# Substitutions in a nanobody designed against ThiS

The target is the thiamine biosynthesis protein ThiS from an unclassified Candidatus Micrarchaeota archaeon: MSFKVKLIISNKAVFKRVEKGATVGSVAAETGLNRETFIALLNGGVVHSRERLKSGDELELVRIIYGG

The starting binder is a nanobody (VHH): QVQLVESGGGLVQAGGSLTLSCVASGRISSDTTMGWFRQAPGKEREFVAAIWWSDGDTNYADSVKGRFTISRDDAKNTVYLQMNSLKPEETAVYYCAANLKDITLEYPEFADYWGQGTQVTVSS

Predicted complex (target, then binder):
């Protein structure tokens, strides 16, 4: 089964359709981010990339930028 | 990987109608979202409409709701934009756009593929 989640990247909110079993990490990879360069906020709480998504979830991906 | 080719642009009088087509070549899958943006002279490219390939769900910019209809022909890998009651301010280059990520296209950064654009000119 597929469902939609709200995805917030760079303060821009869009909807993404995902399949059952999708994780924060798998979604981040599809958007061109890798797990080592972002912090994930699922419904406002920081989560690991392995966290699974459910219908109606709000996922914010915040890019981590380190100085050189 | 995916090429998008628009057609159907042209000159039309205000209040008139026009149908744009966008044919996708290459691999199209159920994770495809396709849609249309437009860019008027001196303005930024703005979202018009999008459709999810998997279920046909649609999304429209508020400025075109009720006048424009996006649809698809799965067999032809083609998306259509029916534009009715056209206004002079809708004169723009219309671009077909797509991603293979099942993400709606409200912002250009979520498009992975773009067509070359087709000019629509609405005269008063």
């Amino acid at each position: 089964m597929s469902f939609k989640v709200k995805l917030i990247i760079s303060n821009k909110a869009v909807f993404k359709r995902v399949e059952k079993g999708a994780t924060v990490g798998s979604v981040a990879a599809e958007t061109g981010l890798n797990r080592e360069t972002f912090i994930a906020l699922l419904n406002g709480g920081v989560v690991h990339s392995r966290e699974r998504l459910k219908s109606g979830d709000e996922l914010e991906l915040v890019r981590i930028i380190y100085g050189g | 990987q995916v090429q998008l080719v628009e057609s159907g642009g042209g000159l039309v009088q205000a209040g008139g109608s026009l149908t744009l087509s966008c044919v996708a070549s290459g691999r199209i899958s159920s994770d495809t979202t396709m849609g249309w943006f437009r860019q008027a002279p001196g303005k930024e490219r703005e979202f018009v409409a999008a459709i999810w390939w998997s279920d046909g769900d649609t999304n429209y910019a508020d400025s075109v709701k009720g006048r424009f209809t996006i649809s698809r022909d799965d067999a032809k890998n083609t998306v259509y934009l029916q534009m009715n009651s056209l206004k002079p301010e809708e004169t723009a280059v219309y671009y077909c756009a797509a991603n293979l990520k099942d993400i709606t296209l409200e912002y250009p950064e979520f498009a992975d593929y773009w067509g070359q654009g087709t000019q629509v000119t609405v005269s008063s």

The site centers on a target strand running from Lys12 to Arg17, with Lys4 nearby, so it mixes positive charges with the hydrophobic Val14 and Phe15. The binder's CDR3 lies along this strand, making backbone hydrogen bonds through Lys101, Asp102 and Thr104, while CDR2 meets the target's Lys4, Phe15 and Arg17. Residues are numbered sequentially along each chain, without an antibody numbering scheme.

All structures and outcomes here are computed predictions, with no assay behind them. Each variant is compared with the parent, meaning the best design up to that point.

## Lys101 to Arg

Changing Lys101 to Arg in CDR3 makes no appreciable difference in silico. The backbone hydrogen bond to the target's Lys16 stays, and Arg adds a hydrogen bond to the backbone of the target's Glu30. That extra contact brings no evident gain, so the parent keeps Lys.

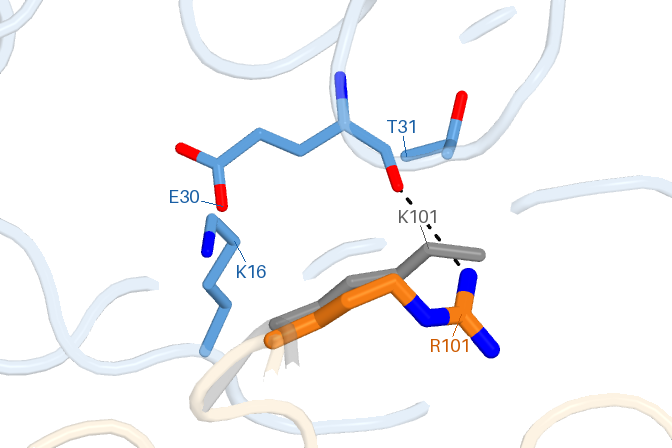
Lys101 to Arg beside the target's Lys16, Glu30 and Thr31, with the old side chain in gray, the new one in orange and target residues in blue. Here and below, any dashes link polar atoms that lie close in one sampled model; the text counts only contacts that most of the models share.

## Thr104 to Ser

With Thr104 to Ser, also in CDR3, the modelled interface improves greatly. Thr packs against the target's Val14 and Phe15 and pairs backbone to backbone with Phe15. Ser gives up the packing, keeps the pairing and gains a side-chain hydrogen bond to the Phe15 backbone.

Both residues carry a hydroxyl, but Ser lacks the branching methyl group, which probably frees the hydroxyl to turn toward the strand. This variant becomes the parent.

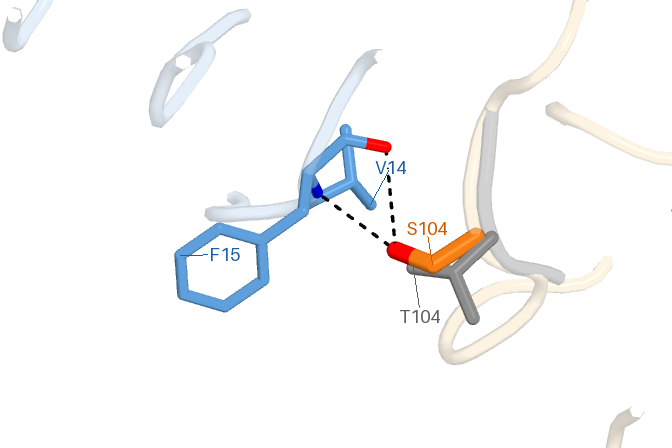
Thr104 to Ser, shown with the target's Val14 and Phe15.

## Tyr107 to Leu

The calculation disfavors Tyr107 to Leu. Like Tyr, Leu rests against the target's Lys12 and Val14, but the binder's nearby Glu109 stops packing on Lys12. The broad aromatic ring may help organize this part of CDR3 around the lysine in a way that Leu cannot. Tyr stays.

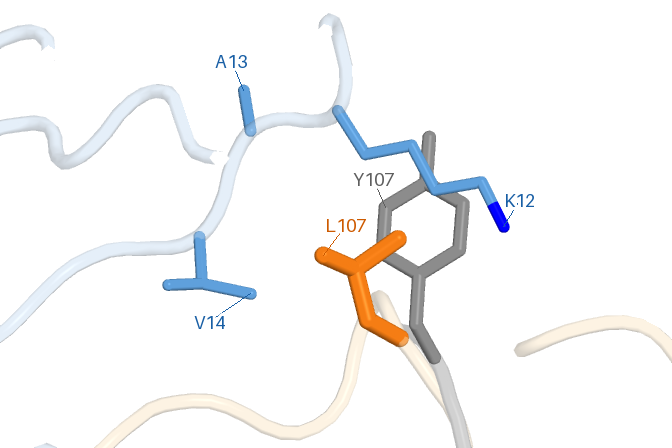
Tyr107 to Leu, with target residues Lys12, Ala13 and Val14.

## Lys101 to Arg in the Ser104 parent

Tried in the parent that carries Ser104, Lys101 to Arg is again neutral in the calculation. Arg retains the backbone hydrogen bond to the target's Lys16 and reaches the backbone of Glu30, just as before. Either long, basic side chain appears to serve, and Lys is retained.

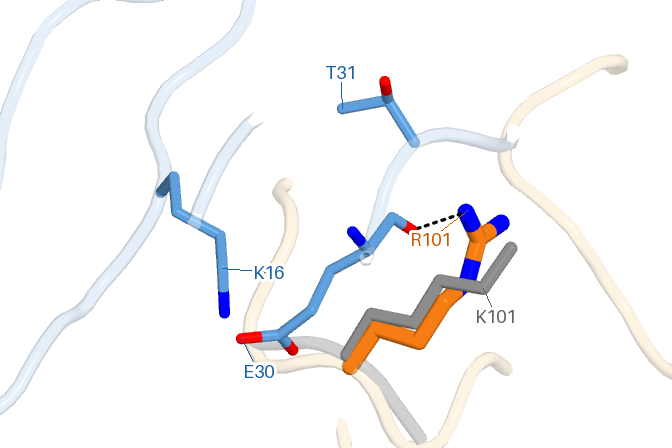
Lys101 to Arg near the target's Lys16, Glu30 and Thr31.

## Ile28 to Thr

Ile28 to Thr, in CDR1, leaves the modelled interface about as good as the parent's. Neither residue holds a steady contact with the target, which probably explains why a more polar side chain matters so little. The substitution is not carried forward.

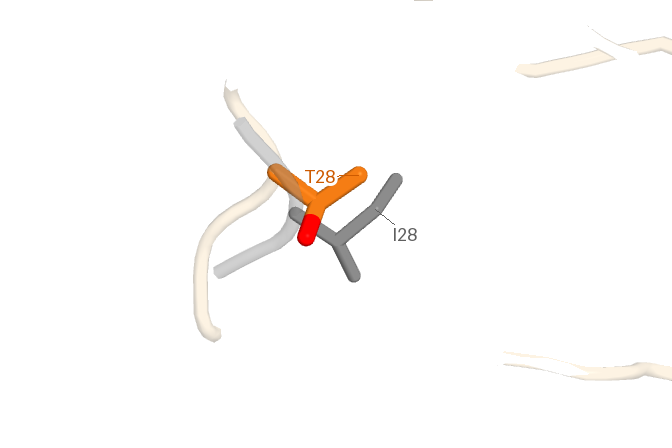
Ile28 to Thr, with no target residue near enough to draw.

## Asp57 to Gly

The variant with Asp57 to Gly in CDR2 underperforms in silico. Asp forms a salt bridge with the target's Lys4, whereas Gly makes no lasting contact. Losing the charge pair is the simplest explanation, although Gly could also loosen the loop. The parent keeps Asp57.

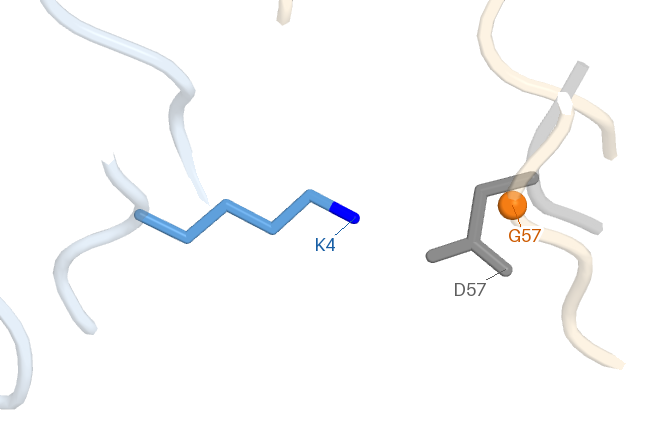
Asp57 to Gly, shown with the target's Lys4.

## Asp102 to Asn

Asp102 to Asn, in CDR3, is neither favored nor disfavored by the calculation. In this parent, Asp pairs backbone to backbone with the target's Arg17, packs against it and forms a salt bridge with it. Asn preserves the pairing and packing but loses the salt bridge, and the binder's Trp52 also stops packing on Arg17.

Shape and backbone pairing therefore seem to matter more than charge here, so salt bridges at this site need not be equally valuable. Asp remains.

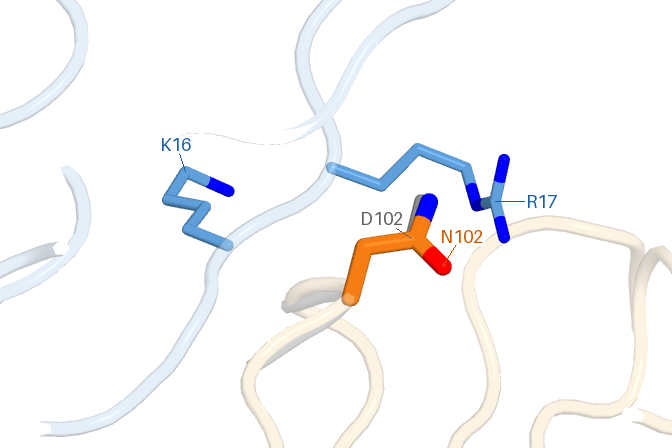
Asp102 to Asn beside the target's Lys16 and Arg17.

## Tyr107 to Trp

In silico, Tyr107 to Trp performs on a par with the parent. Trp still lies against the target's Lys12, and it exchanges the packing on Val14 for a hydrogen bond to the backbone of Ala13. Unlike Leu, it leaves the binder's Glu109 packed on Lys12, which fits the idea that an aromatic ring is useful here. With no gain, Tyr stays.

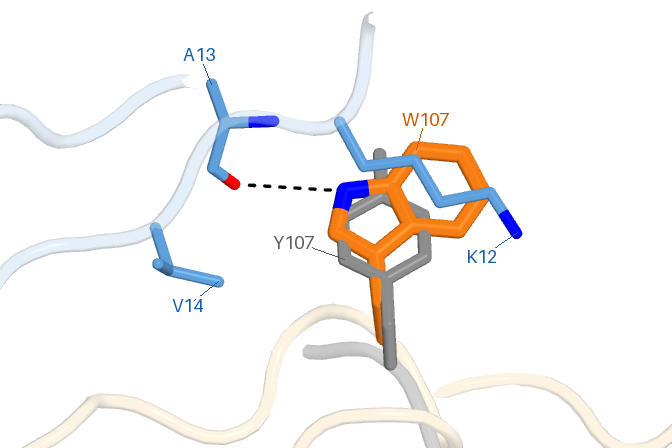
Tyr107 to Trp, with target residues Lys12, Ala13 and Val14.

## Ile103 to Tyr

The calculation is indifferent to Ile103 to Tyr in CDR3. Ile packs on the target's Val14 and Lys16, while the longer Tyr keeps Lys16 and touches Leu7 in place of Val14. The binder's Ser54 also picks up packing on the target's Arg17. There seems to be room for a ring, but the altered contacts offer no net benefit, and Ile is kept.

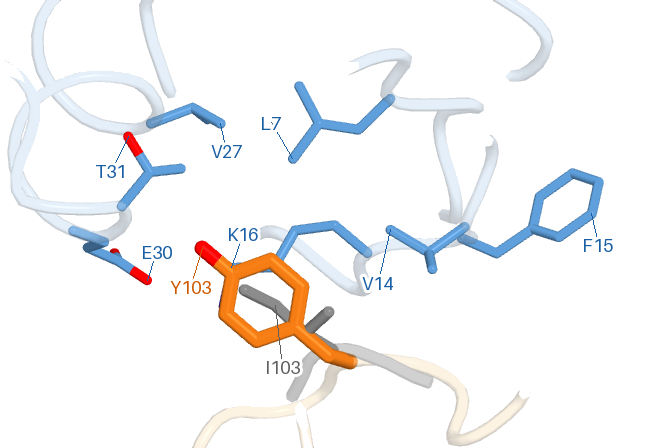
Ile103 to Tyr among the target's Leu7, Val14, Phe15, Lys16, Val27, Glu30 and Thr31.

## Ser104 to Lys

When Ser104 is changed to Lys, the modelled interface deteriorates sharply. The backbone pairing with the target's Phe15 survives, but the side-chain hydrogen bond to that residue's backbone disappears. Lys also brings length and positive charge to an already basic site, which may add to the penalty. Ser is retained.

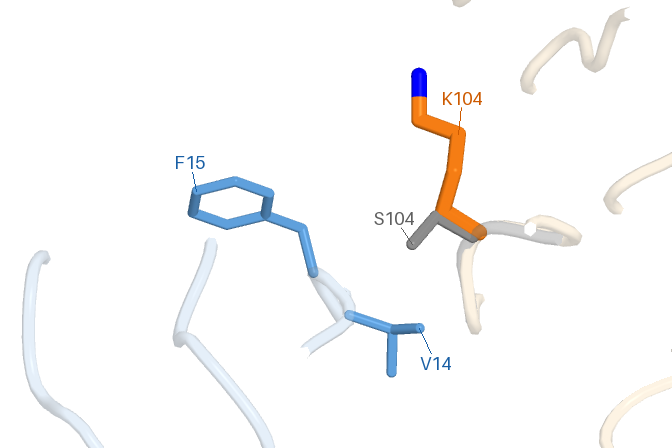
Ser104 to Lys, shown with the target's Val14 and Phe15.

## Tyr107 to Val

Tyr107 to Val is disfavored by the calculation. Val still contacts the target's Lys12 and Val14, yet the binder's Glu109 loses its packing on Lys12, as it does with Leu. Both aliphatic replacements share this side effect, suggesting that the ring supports its neighbor as well as covering the target. The parent keeps Tyr.

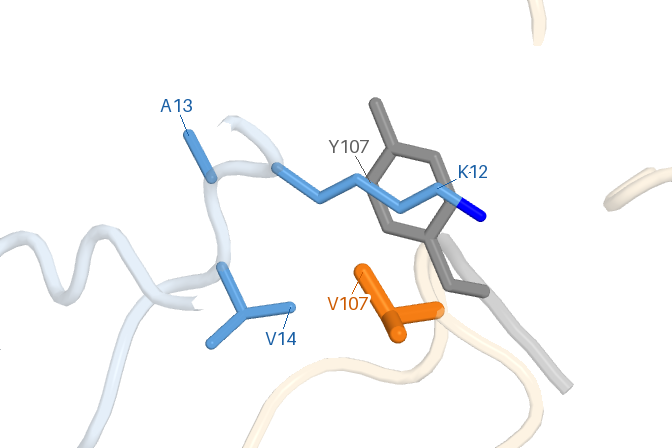
Tyr107 to Val next to the target's Lys12, Ala13 and Val14.

## Ser104 to Phe

Ser104 to Phe underperforms the parent in silico. Phe maintains the backbone pairing with the target's Phe15, but it has no hydroxyl for the side-chain hydrogen bond, and its ring finds no steady packing in return. Since Phe is uncharged, charge alone is unlikely to explain this position's preferences. Ser stays.

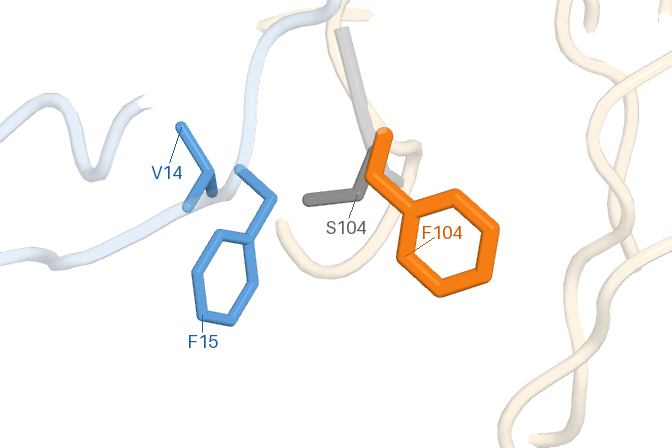
Ser104 to Phe, with target residues Val14 and Phe15.

## Ser30 to Arg

Replacing Ser30 with Arg in CDR1 has no clear effect on the computed outcome. Ser makes a backbone hydrogen bond to the target's Arg17 in the parent, and Arg has no persistent contact with the target. That bond appears dispensable, but the substitution gains nothing and is dropped.

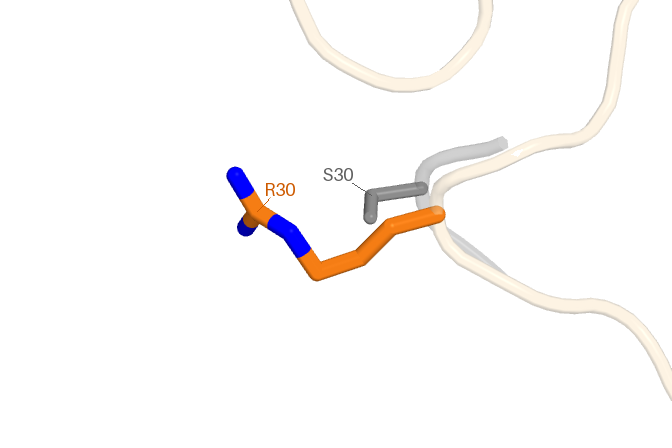
Ser30 to Arg, with no target residue within drawing range.

## Glu109 to Leu

The modelled interface deteriorates with Glu109 to Leu in CDR3. Glu both packs against the target's Lys12 and forms a salt bridge with it, whereas Leu only grazes Ser10 and Lys12. The carboxylate probably holds the two side chains together, so a hydrophobic residue of similar size is a poor substitute. Glu is kept.

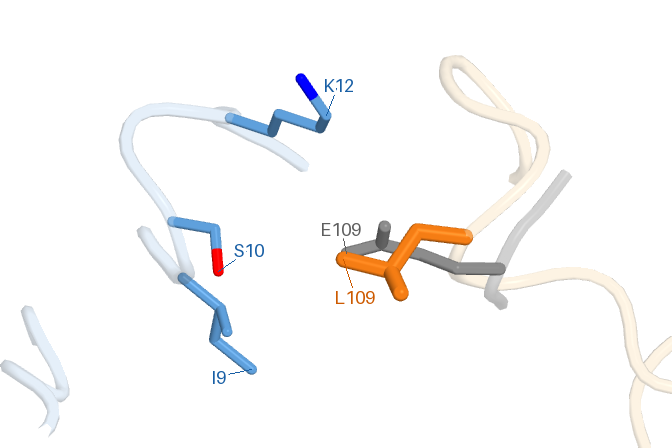
Glu109 to Leu near the target's Ile9, Ser10 and Lys12.

## Ser104 to Ile

The calculation also disfavors Ser104 to Ile. Ile keeps the backbone pairing with the target's Phe15 and packs on that residue, but cannot make the side-chain hydrogen bond. Like the original Thr, it is branched close to the backbone and offers packing in place of that bond, apparently a poor trade. Ser remains in the parent.

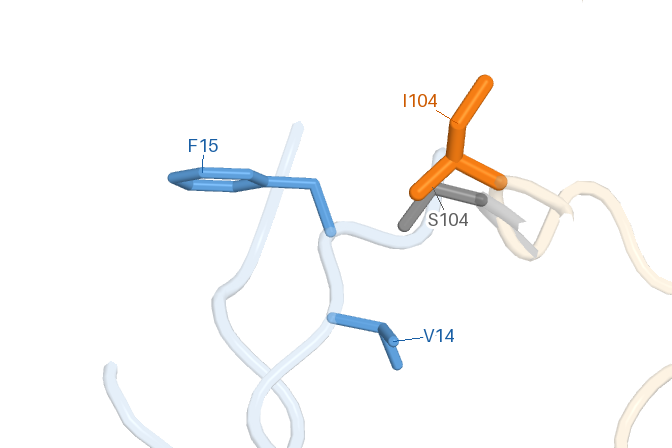
Ser104 to Ile beside the target's Val14 and Phe15.

## Ser30 to Ala

Ser30 to Ala comes out level with the parent in silico. The backbone hydrogen bond to the target's Arg17 gives way to a glancing contact. With both small Ala and large Arg tolerated, this position seems to contribute little, and Ser is left in place.

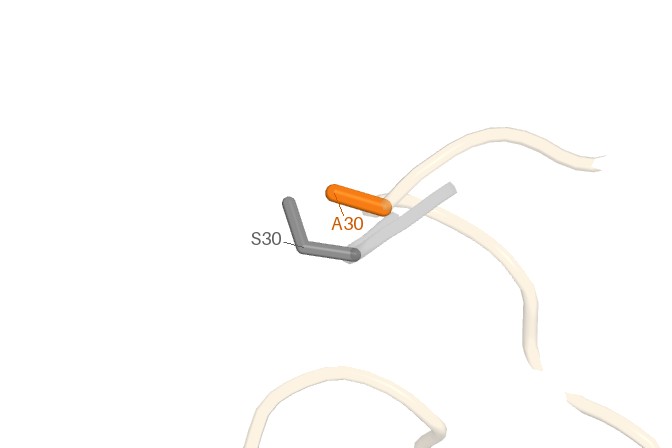
Ser30 to Ala, with no target residue close enough to be shown.

## Ser54 to Phe

The variant with Ser54 to Phe in CDR2 outperforms the parent in silico. Ser hydrogen-bonds to the target's Arg17, while Phe packs against it. An aromatic ring can cover an arginine's aliphatic stem or engage its flat, charged tip in a cation–π interaction, and either could outweigh the lost hydrogen bond. Phe54 is carried forward.

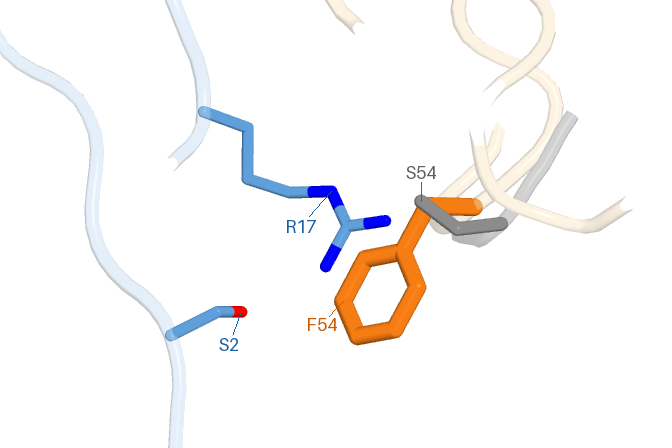
Ser54 to Phe, shown with the target's Ser2 and Arg17.

## The resulting design

The best design overall combines Thr104 to Ser with Ser54 to Phe: QVQLVESGGGLVQAGGSLTLSCVASGRISSDTTMGWFRQAPGKEREFVAAIWWFDGDTNYADSVKGRFTISRDDAKNTVYLQMNSLKPEETAVYYCAANLKDISLEYPEFADYWGQGTQVTVSS

The calculation strongly favors it over the starting nanobody, although confidence in its predicted interface is only moderate, and whether it really binds is unknown.

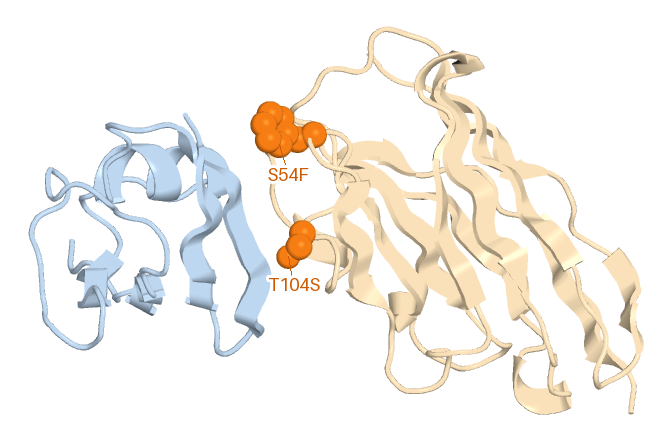
The whole final complex, with the target in pale blue, the binder in pale orange and side chains that differ from the start as orange spheres.

## What this target wants from a binder

The predictions favor a CDR3 that pairs with the target's strand, through binder residue 102 at Arg17 and residue 104 at Phe15. Position 104 does best with Ser, whose small side chain also hydrogen-bonds to the target backbone. Thr, Ile, Phe and Lys all fare worse there.

Around this pairing, the predictions favor acidic residues at binder positions 57 and 109, facing the target's Lys4 and Lys12. They also favor aromatic rings against basic side chains: Phe54 on the target's Arg17, and Tyr or Trp at 107 on Lys12. The binder's Trp52, Asp55 and Phe110 contact the target too, but no variant tests their importance.

There is more freedom at binder positions 28, 30, 101, 102 and 103, where the substitutions tried are neutral. The changes to avoid, according to the predictions, are removing the acid at 57 or 109, replacing the ring at 107 with an aliphatic side chain, and putting anything larger than Ser at 104.